Client: Which surface of the target, an ABM domain-containing protein, does this antibody Fv cover? These are the sequences.

Target: MADQQPLEPADQQPAEPADQQPAEPAVQQPAVVRMWTGVVRTADVDDYAHYVETTGMTAYRATPGNLDAWLLTRDLGDGRTEVTTVSRWRSLADITAFAGPDAEKAVFYPDDDRWLIERDERVRHYRQVGATPV

Starting design: VH: QVQLVESGGGVVQPGRSLRLSCASSGFTFSDYNFHWVRQPPGKGLEWVAFIWFSGAIKYYSDSVKGRFTISRDNSKNTVYLQMNSLRAEDTALYYCARSEYGDRMFIGIHYWGQGTLVTVSS VL: EIVLTQSPSSLSASVQDRVTITCRASQVIYKFLAWFQQKPGKAPKLLIYAADKLQSGVPSRFRGSGSGTDFTLTISSLQPEDFATYYCQQDLGSSHTFGGGTKVDIK

Modelled complex:
């Protein structure tokens, strides 16, 4: 959605933010992006994605301050596939309401061990920069 | 050593409100998720509500959604159930129960209180 | 909400019998299923979590099995202390519903 629809500057658009703003900005501060990656067998990727959607992604979306969340996959070409969860948040403090005081520690569910060949034990957080508002 | 003690039950008329408390001790309260589970006399267990360790995530059964509110005060090691617009079918023994979150996994409800009785009758 | 249907609703059995109780979920719940034992006047006691993992302190005659929608609790040799009511519970996502219970009575 937002990453695939950059505003291409029109030839008549000088940088005057008030005239060119969307109707309502979503967030005044840059979003915090939380990213976690695991690796599963490619044959399991659809089942694992559904499992993650029902467990961790549901919990993300139920946490106040979550802006959105989605999954990415990347076939590694050797029978393994990366699965990356991406979520955007108003603040790191809102993330700790999901993850606890150590926001970088990953949260796992009981069946994760059945699917995950490799996994991030530490979750990375990024400040969103540039012109993309949340 | 882990203790959960419910209180606040009693007899009330339909349409009234009641607040249950679950006082806990013997563990680090802010590490754990909690449930309220009820059992009408002579009947089975019915899940009522769930609250995340931070208080940020709350889930409710369809039978109580909009009428009951679960909350927690981590400074007092206490979980609450605010019950509004009570009905006769809310009559039950109400248990507070602790979900295990240990080692970043959800492993079920291991510790239960003794329950507090709520009777809703004319 | 996810509905759990337990079968049978009651049964009678003798000491040393093998007892099998089933729980069926209205949708896939993977292994998000627990089994509880409850005796009259007592709080429920966790027996099995994650469908097939035995809780610490629970005798090995209790076994859980299944995944997806169909789950089973088996007591391999029923003992006098096992006469109780048994409940399954699911905790997938935002709903944490219980089954209707199975009462196990002495024959």
């Amino acid at each position: 959605m937002a990453d695939q629809q950059p505003l291409e500057p029109a030839d008549q658009q000088p940088a005057e933010p008030a005239d060119q703003q969307p109707a309502e900005p979503a967030v005044q501060q840059p979003a915090v992006v939380r990213m976690w990656t695991g690796v599963v067998r490619t044959a399991d990727v659809d089942d694992y994605a559904h499992y993650v959607e029902t467990t961790g992604m549901t919990a993300y979306r139920a946490t106040p301050g979550n802006l959105d969340a989605w999954l990415l996959t990347r076939d590694l070409g050797d029978g393994r596939t990366e699965v990356t969860t991406v979520s955007r948040w108003r603040s790191l403090a809102d993330i700790t309401a999901f993850a606890g005081p150590d926001a970088e520690k990953a949260v796992f569910y009981p069946d994760d061990d059945r699917w995950l060949i490799e996994r991030d034990e530490r979750v990375r957080h990024y400040r969103q920069v540039g012109a993309t508002p949340v | 050593q882990v203790q959960l003690v419910e209180s606040g039950g009693g007899v009330v008329q339909p349409g009234r409100s009641l607040r249950l408390s679950c006082a806990s001790s013997g563990f680090t309260f802010s590490d754990y998720n909690f449930h309220w589970v009820r059992q009408p006399p002579g009947k089975g267990l019915e899940w009522v509500a769930f609250i995340w360790f931070s208080g940020a995530i709350k889930y409710y059964s369809d039978s109580v959604k909009g009428r009951f509110t679960i909350s927690r005060d981590n400074s007092k090691n206490t979980v609450y159930l605010q019950m509004n617009s009570l009905r006769a079918e809310d009559t039950a023994l109400y248990y507070c129960a602790r979900s295990e979150y240990g080692d970043r996994m959800f492993i079920g409800i291991h510790y239960w209180g003794q329950g507090t009785l709520v009777t809703v009758s004319s | 909400e996810i509905v759990l249907t337990q079968s049978p609703s009651s049964l009678s059995a003798s000491v040393q019998d093998r007892v099998t109780i089933t729980c069926r979920a209205s949708q896939v719940i993977y292994k998000f299923l627990a089994w509880f034992q409850q005796k009259p006047g007592k709080a429920p006691k966790l027996l099995i979590y994650a469908a097939d993992k035995l809780q610490s302190g629970v005798p090995s005659r209790f076994r859980g099995s299944g995944s997806g929608t169909d789950f089973t609790l088996t007591i391999s040799s029923l003992q006098p202390e096992d006469f109780a009511t048994y409940y399954c519970q699911q905790d997938l996502g935002s709903s944490h519903t219980f089954g209707g219970g199975t009462k196990v009575d002495i024959k």

Consultant: A largely helical one. With each chain numbered sequentially, heavy-chain CDR-H2 lies against target Ala59 to Thr63 and Ala97 to Gly100, and CDR-H3 reaches Lys105, Tyr109 and Pro110. The light chain covers target His50 to Thr55 and Tyr109 to Trp115. All structures and effects here come from comparing computed models, not from measurement.

Client: What does light-chain D52R + L92I do?

Consultant: Asp52 in CDR-L2 has no steady target contact, while Leu92 in CDR-L3 rests on target Thr54. The pair is predicted to be neutral, so the starting design remains the template. Arg52 stays clear of the target and Ile92 still meets Thr54, though the pose shifts and light-chain Tyr30 and heavy-chain Phe106 lose some packing.

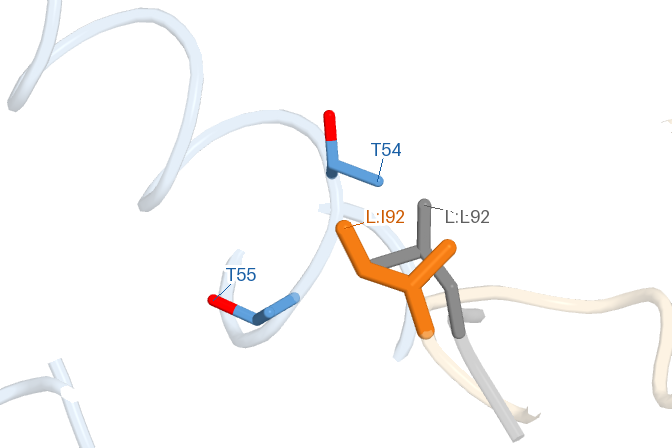
Light-chain L92I near target Thr54 and Thr55, with the old side chain gray, the new one orange and target residues blue. Throughout, dashed lines are the polar contacts of just the one model drawn; the discussion ignores those that don't recur across predictions.

Client: And heavy-chain F53I + R104N?

Consultant: Phe53 in CDR-H2 lies against target Phe98 and Gly100, and Arg104 in CDR-H3 touches target Lys105 despite their like charges. This mutant ranks far lower. It has no reliable pose, so its contacts are unknown. Losing the aromatic ring may matter, but either substitution could be responsible.

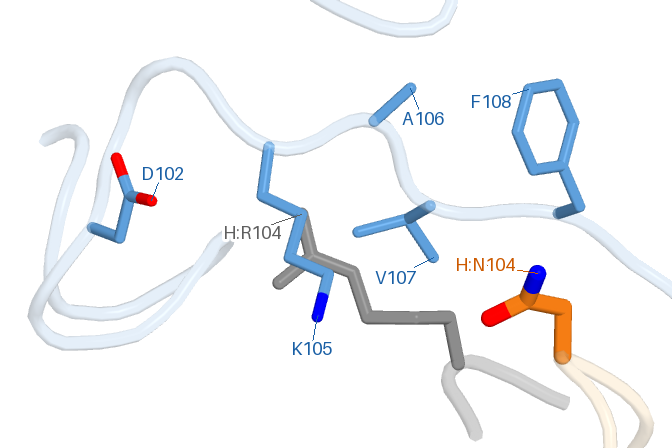
Heavy-chain R104N, overlaid on the template's pose near target Lys105 and Phe108.

Client: How about heavy-chain I57Y + light-chain A50F?

Consultant: Ile57 in CDR-H2 nestles against target Ala59, Ala62 and Thr63, while Ala50 in CDR-L2 grazes target Pro110. Predicted affinity decreases sharply, and no convincing complex emerges. Both substitutions add bulk, so crowding at either site is plausible.

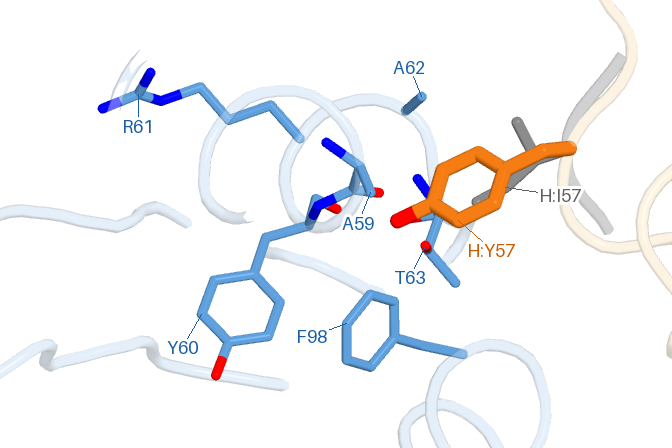
Heavy-chain I57Y, overlaid on the template's pose near target Ala59, Ala62 and Thr63.

Client: What about heavy-chain I57R + M105A?

Consultant: Along with Ile57, this replaces Met105 in CDR-H3, which leans on target Tyr109 and Pro110. The mutant is predicted to bind much more weakly, with its placement uncertain. A long, charged arginine may suit the alanine-rich patch poorly, though M105A could contribute.

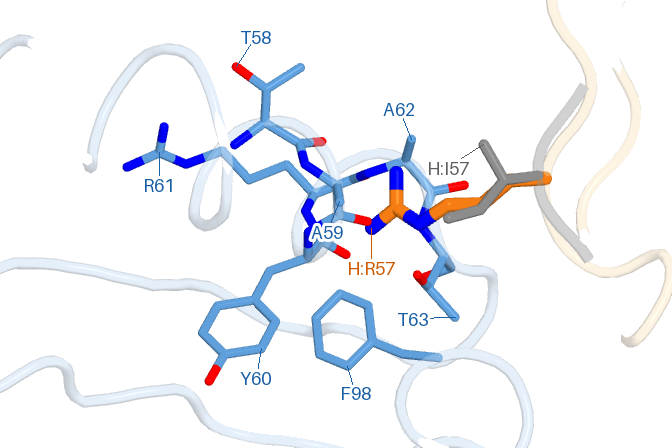
Heavy-chain I57R, overlaid on the template's pose beside target Thr58 to Thr63.

Client: Suppose we take heavy-chain R104N + light-chain D52E.

Consultant: Arg104 sits against target Lys105, and Asp52 has no lasting partner on the target. The rank is essentially unchanged, and the template stays. In a shifted pose, Asn104 brushes target Phe108 and Glu52 makes no steady contact. Since R104N is tolerated here, F53I becomes the likelier cause of the earlier drop.

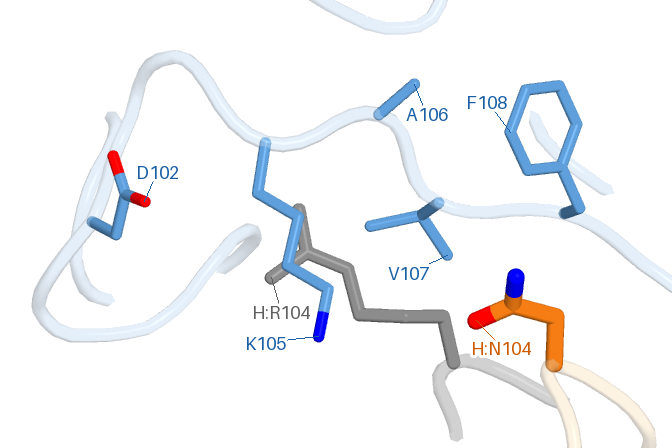
Heavy-chain R104N near target Lys105 and Phe108.

Client: What happens with heavy-chain M105P + light-chain K31R?

Consultant: Met105 contacts target Tyr109 and Pro110. Lys31 in CDR-L1 lies against target Asp111 and the like-charged Arg114. The combination is computed to be favorable and becomes the template. The pose moves, Pro105 has no steady target contact, and Arg31 keeps both neighbors while forming a salt bridge with Asp111. Arginine's broad charged group may reach the carboxylate better, and proline may stiffen CDR-H3, but their effects can't be separated.

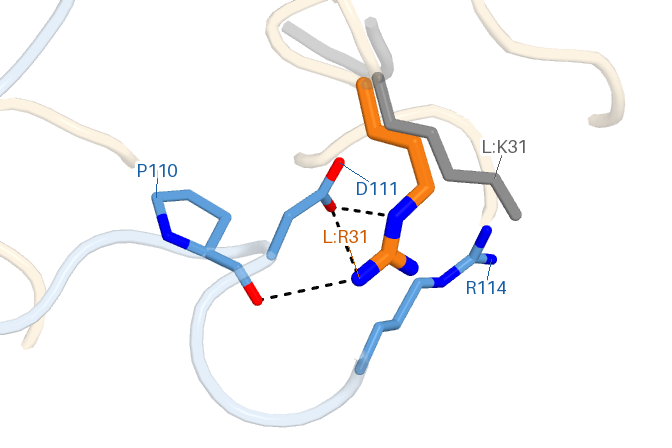
Light-chain K31R with target Pro110, Asp111 and Arg114.

Client: On that template, what about heavy-chain Y59F + light-chain Y30V?

Consultant: Tyr59 in CDR-H2 skims target Thr58, Ala59 and Ala62. Tyr30 in CDR-L1 hydrogen-bonds to target His50 and presses on Tyr51. The mutant ranks much lower. Val30 touches target His50, Tyr51 and Trp115 without that hydrogen bond, and Phe59 has no steady contact. The pose shifts: the backbone of light-chain Val28 now bonds to His50, but heavy-chain Trp52 loses its bond to target Ala97 and Phe53 leaves target Phe98. Shortening residue 30 may unseat the Fv, although Y59F could share the blame.

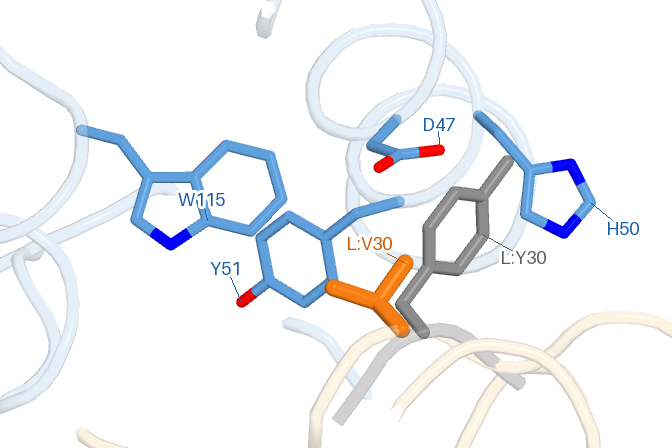
Light-chain Y30V near target Asp47, His50, Tyr51 and Trp115, with the old binder overlaid on the new pose.

Client: And light-chain Y30H alone?

Consultant: This replaces the same tyrosine at target His50 and Tyr51, and it is predicted to be deleterious. His30 keeps both the hydrogen bond and the packing, so local contacts don't explain the result. Heavy-chain Phe53 again loses target Phe98, hinting that tyrosine's larger ring helps position the whole Fv.

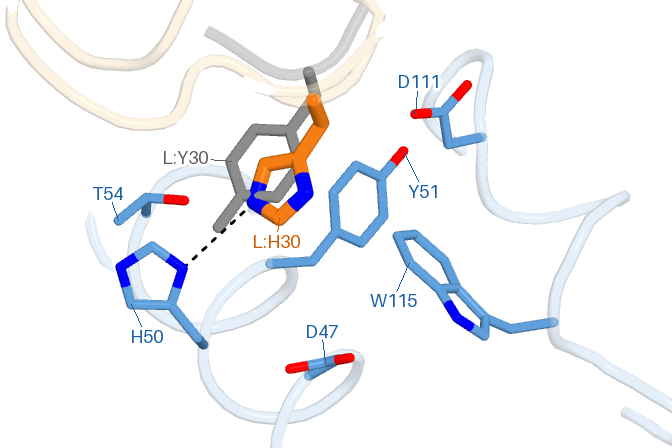
Light-chain Y30H among target Asp47, His50, Tyr51 and Trp115.

Client: What does heavy-chain I57Y do by itself?

Consultant: In this template, Ile57 sits on target Ala59 and Ala62. Predicted affinity decreases steeply, and the Fv finds no dependable pose. This time the effect belongs to position 57. Together with the arginine mutant, it suggests that the patch favors a compact nonpolar side chain over a large one with a polar tip.

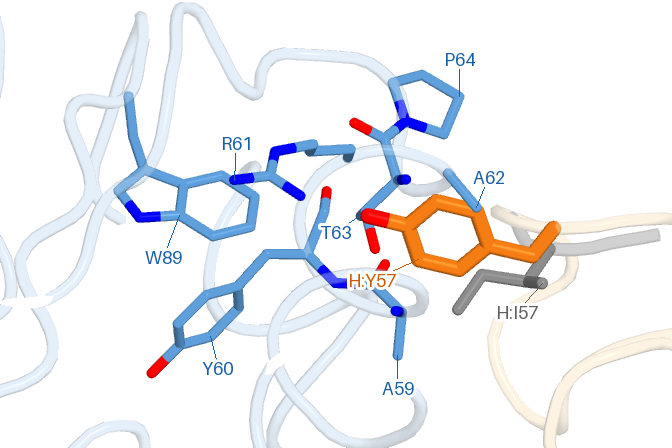
Heavy-chain I57Y, overlaid on the template's pose beside target Ala59 to Pro64.

Client: How does heavy-chain A56S + light-chain L92Y fare?

Consultant: Ala56 in CDR-H2 touches target Pro64, and Leu92 meets target Thr54. The pair is computed to be strongly unfavorable, with no trustworthy pose to inspect. Tyrosine may be too large against the helix, or serine too polar beside the proline.

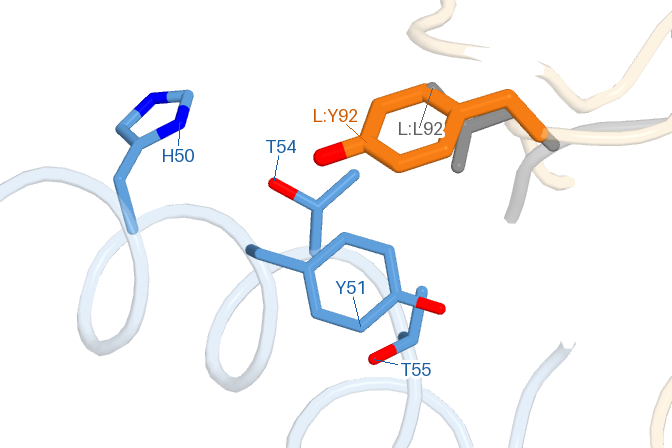
Light-chain L92Y, overlaid on the template's pose near target His50, Tyr51, Thr54 and Thr55.

Client: What about light-chain F32S?

Consultant: Phe32 in CDR-L1 lies among target Tyr51, Thr55, Tyr109 and Pro110. The mutant is predicted to bind more tightly and takes over as the template. Ser32 only brushes Tyr51, but other light-chain residues gain: Tyr30 now rests on target Asp47 and hydrogen-bonds to its backbone, and Leu92 reaches Tyr51. The phenyl ring may have been holding these neighbors away from the target, despite its own contacts.

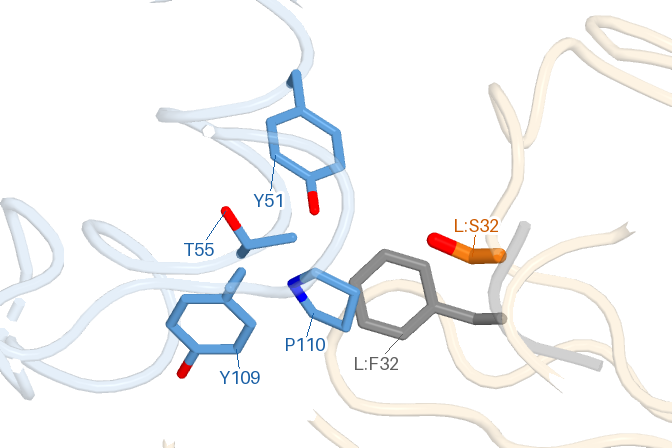
Light-chain F32S with target Tyr51, Thr55, Tyr109 and Pro110.

Client: And heavy-chain E100K?

Consultant: Glu100 in CDR-H3 has no steady contact with the target. Reversing its charge is predicted to be neutral and isn't kept. Lys100 is likewise out of contact, which probably explains the indifference. Heavy-chain Arg104 gains a salt bridge with target Glu121, to no evident benefit.

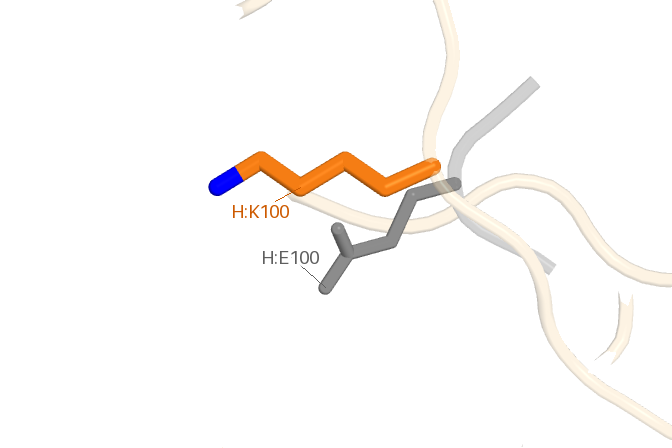
Heavy-chain E100K, with no target residue near enough to be drawn.

Client: What does light-chain L92I do on its own?

Consultant: Leu92 now touches both target Tyr51 and Thr54. The mutant ranks about level with the template, so leucine stays. Ile92 keeps both contacts, suggesting that either branching pattern fits at this size.

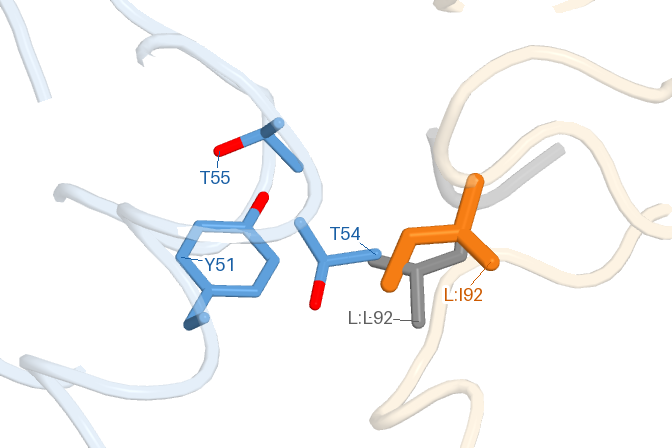
Light-chain L92I against target Tyr51, Thr54 and Thr55.

Client: How about light-chain S94T?

Consultant: Ser94 in CDR-L3 makes glancing contact with target Thr58. Predicted affinity hardly moves, and the template is unchanged. Thr94 touches Thr58 just as lightly, so the extra methyl seems to find little use. Light-chain Tyr30 loses its packing on target Asp47 without apparent cost.

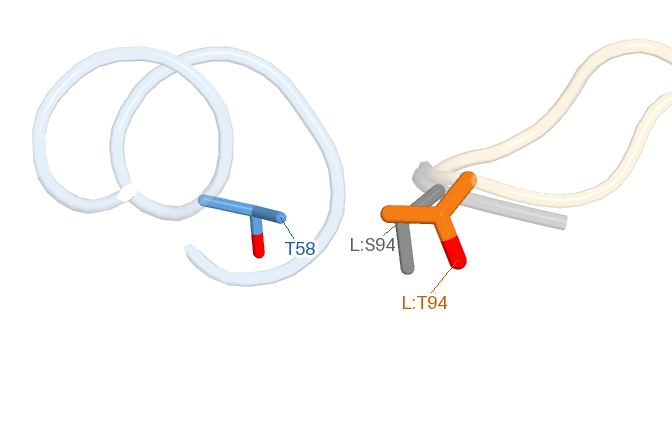
Light-chain S94T beside target Thr58.

Client: And heavy-chain F53V + R104I?

Consultant: Here Phe53 lies on target Gly100. Arg104 rests on target Phe108 and forms a salt bridge with Asp113, close to the like-charged Arg119. The mutant ranks far lower and yields no credible pose. Both mutants that swap Phe53 for a smaller branched residue fare this way, perhaps because a flat ring covers glycine better. Both also change Arg104, though, and here the loss of its salt bridge may count.

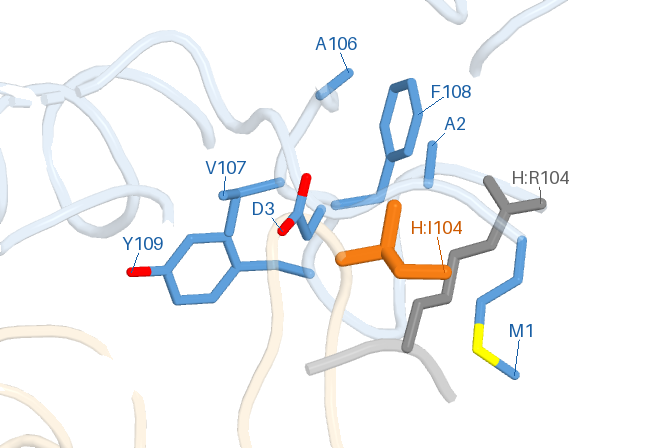
Heavy-chain R104I, overlaid on the template's pose near target Ala106 to Tyr109.

Client: Which design comes out best overall?

Consultant: The one carrying heavy-chain M105P and light-chain K31R + F32S. It ranks far higher than the start, although its predicted interface is only moderately confident.

Final design: VH: QVQLVESGGGVVQPGRSLRLSCASSGFTFSDYNFHWVRQPPGKGLEWVAFIWFSGAIKYYSDSVKGRFTISRDNSKNTVYLQMNSLRAEDTALYYCARSEYGDRPFIGIHYWGQGTLVTVSS VL: EIVLTQSPSSLSASVQDRVTITCRASQVIYRSLAWFQQKPGKAPKLLIYAADKLQSGVPSRFRGSGSGTDFTLTISSLQPEDFATYYCQQDLGSSHTFGGGTKVDIK

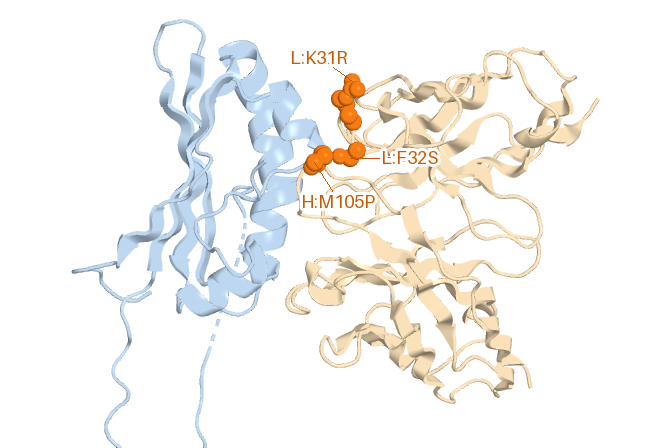
The final complex, with the target pale blue, the binder pale orange and the side chains that differ from the start as orange spheres.

Client: So what does this target want from a binder?

Consultant: On the heavy chain, the predictions favor compact, nonpolar Ile57 against target Ala59, Ala62 and Thr63, and probably an aromatic Phe53 over Gly100. Heavy-chain Trp52 and Ser54 hydrogen-bond to the target backbone around Ala97 and Phe98, and Phe106 covers Pro110, but these positions are untested.

On the light chain, they favor Tyr30, whose ring and hydroxyl suit target Asp47, His50, Tyr51 and Trp115, a small serine at 32, and leucine or isoleucine at 92 against target Tyr51 and Thr54. Light-chain Arg31, facing target Asp111, is favored jointly with heavy-chain Pro105.

The models argue against bulk at heavy-chain 57 and light-chain 32, and against smaller residues at light-chain 30. With less certainty, they discourage shrinking heavy-chain 53 or enlarging light-chain 92. Changing charges that make no target contact, as at light-chain 52 and heavy-chain 100, brings no predicted gain.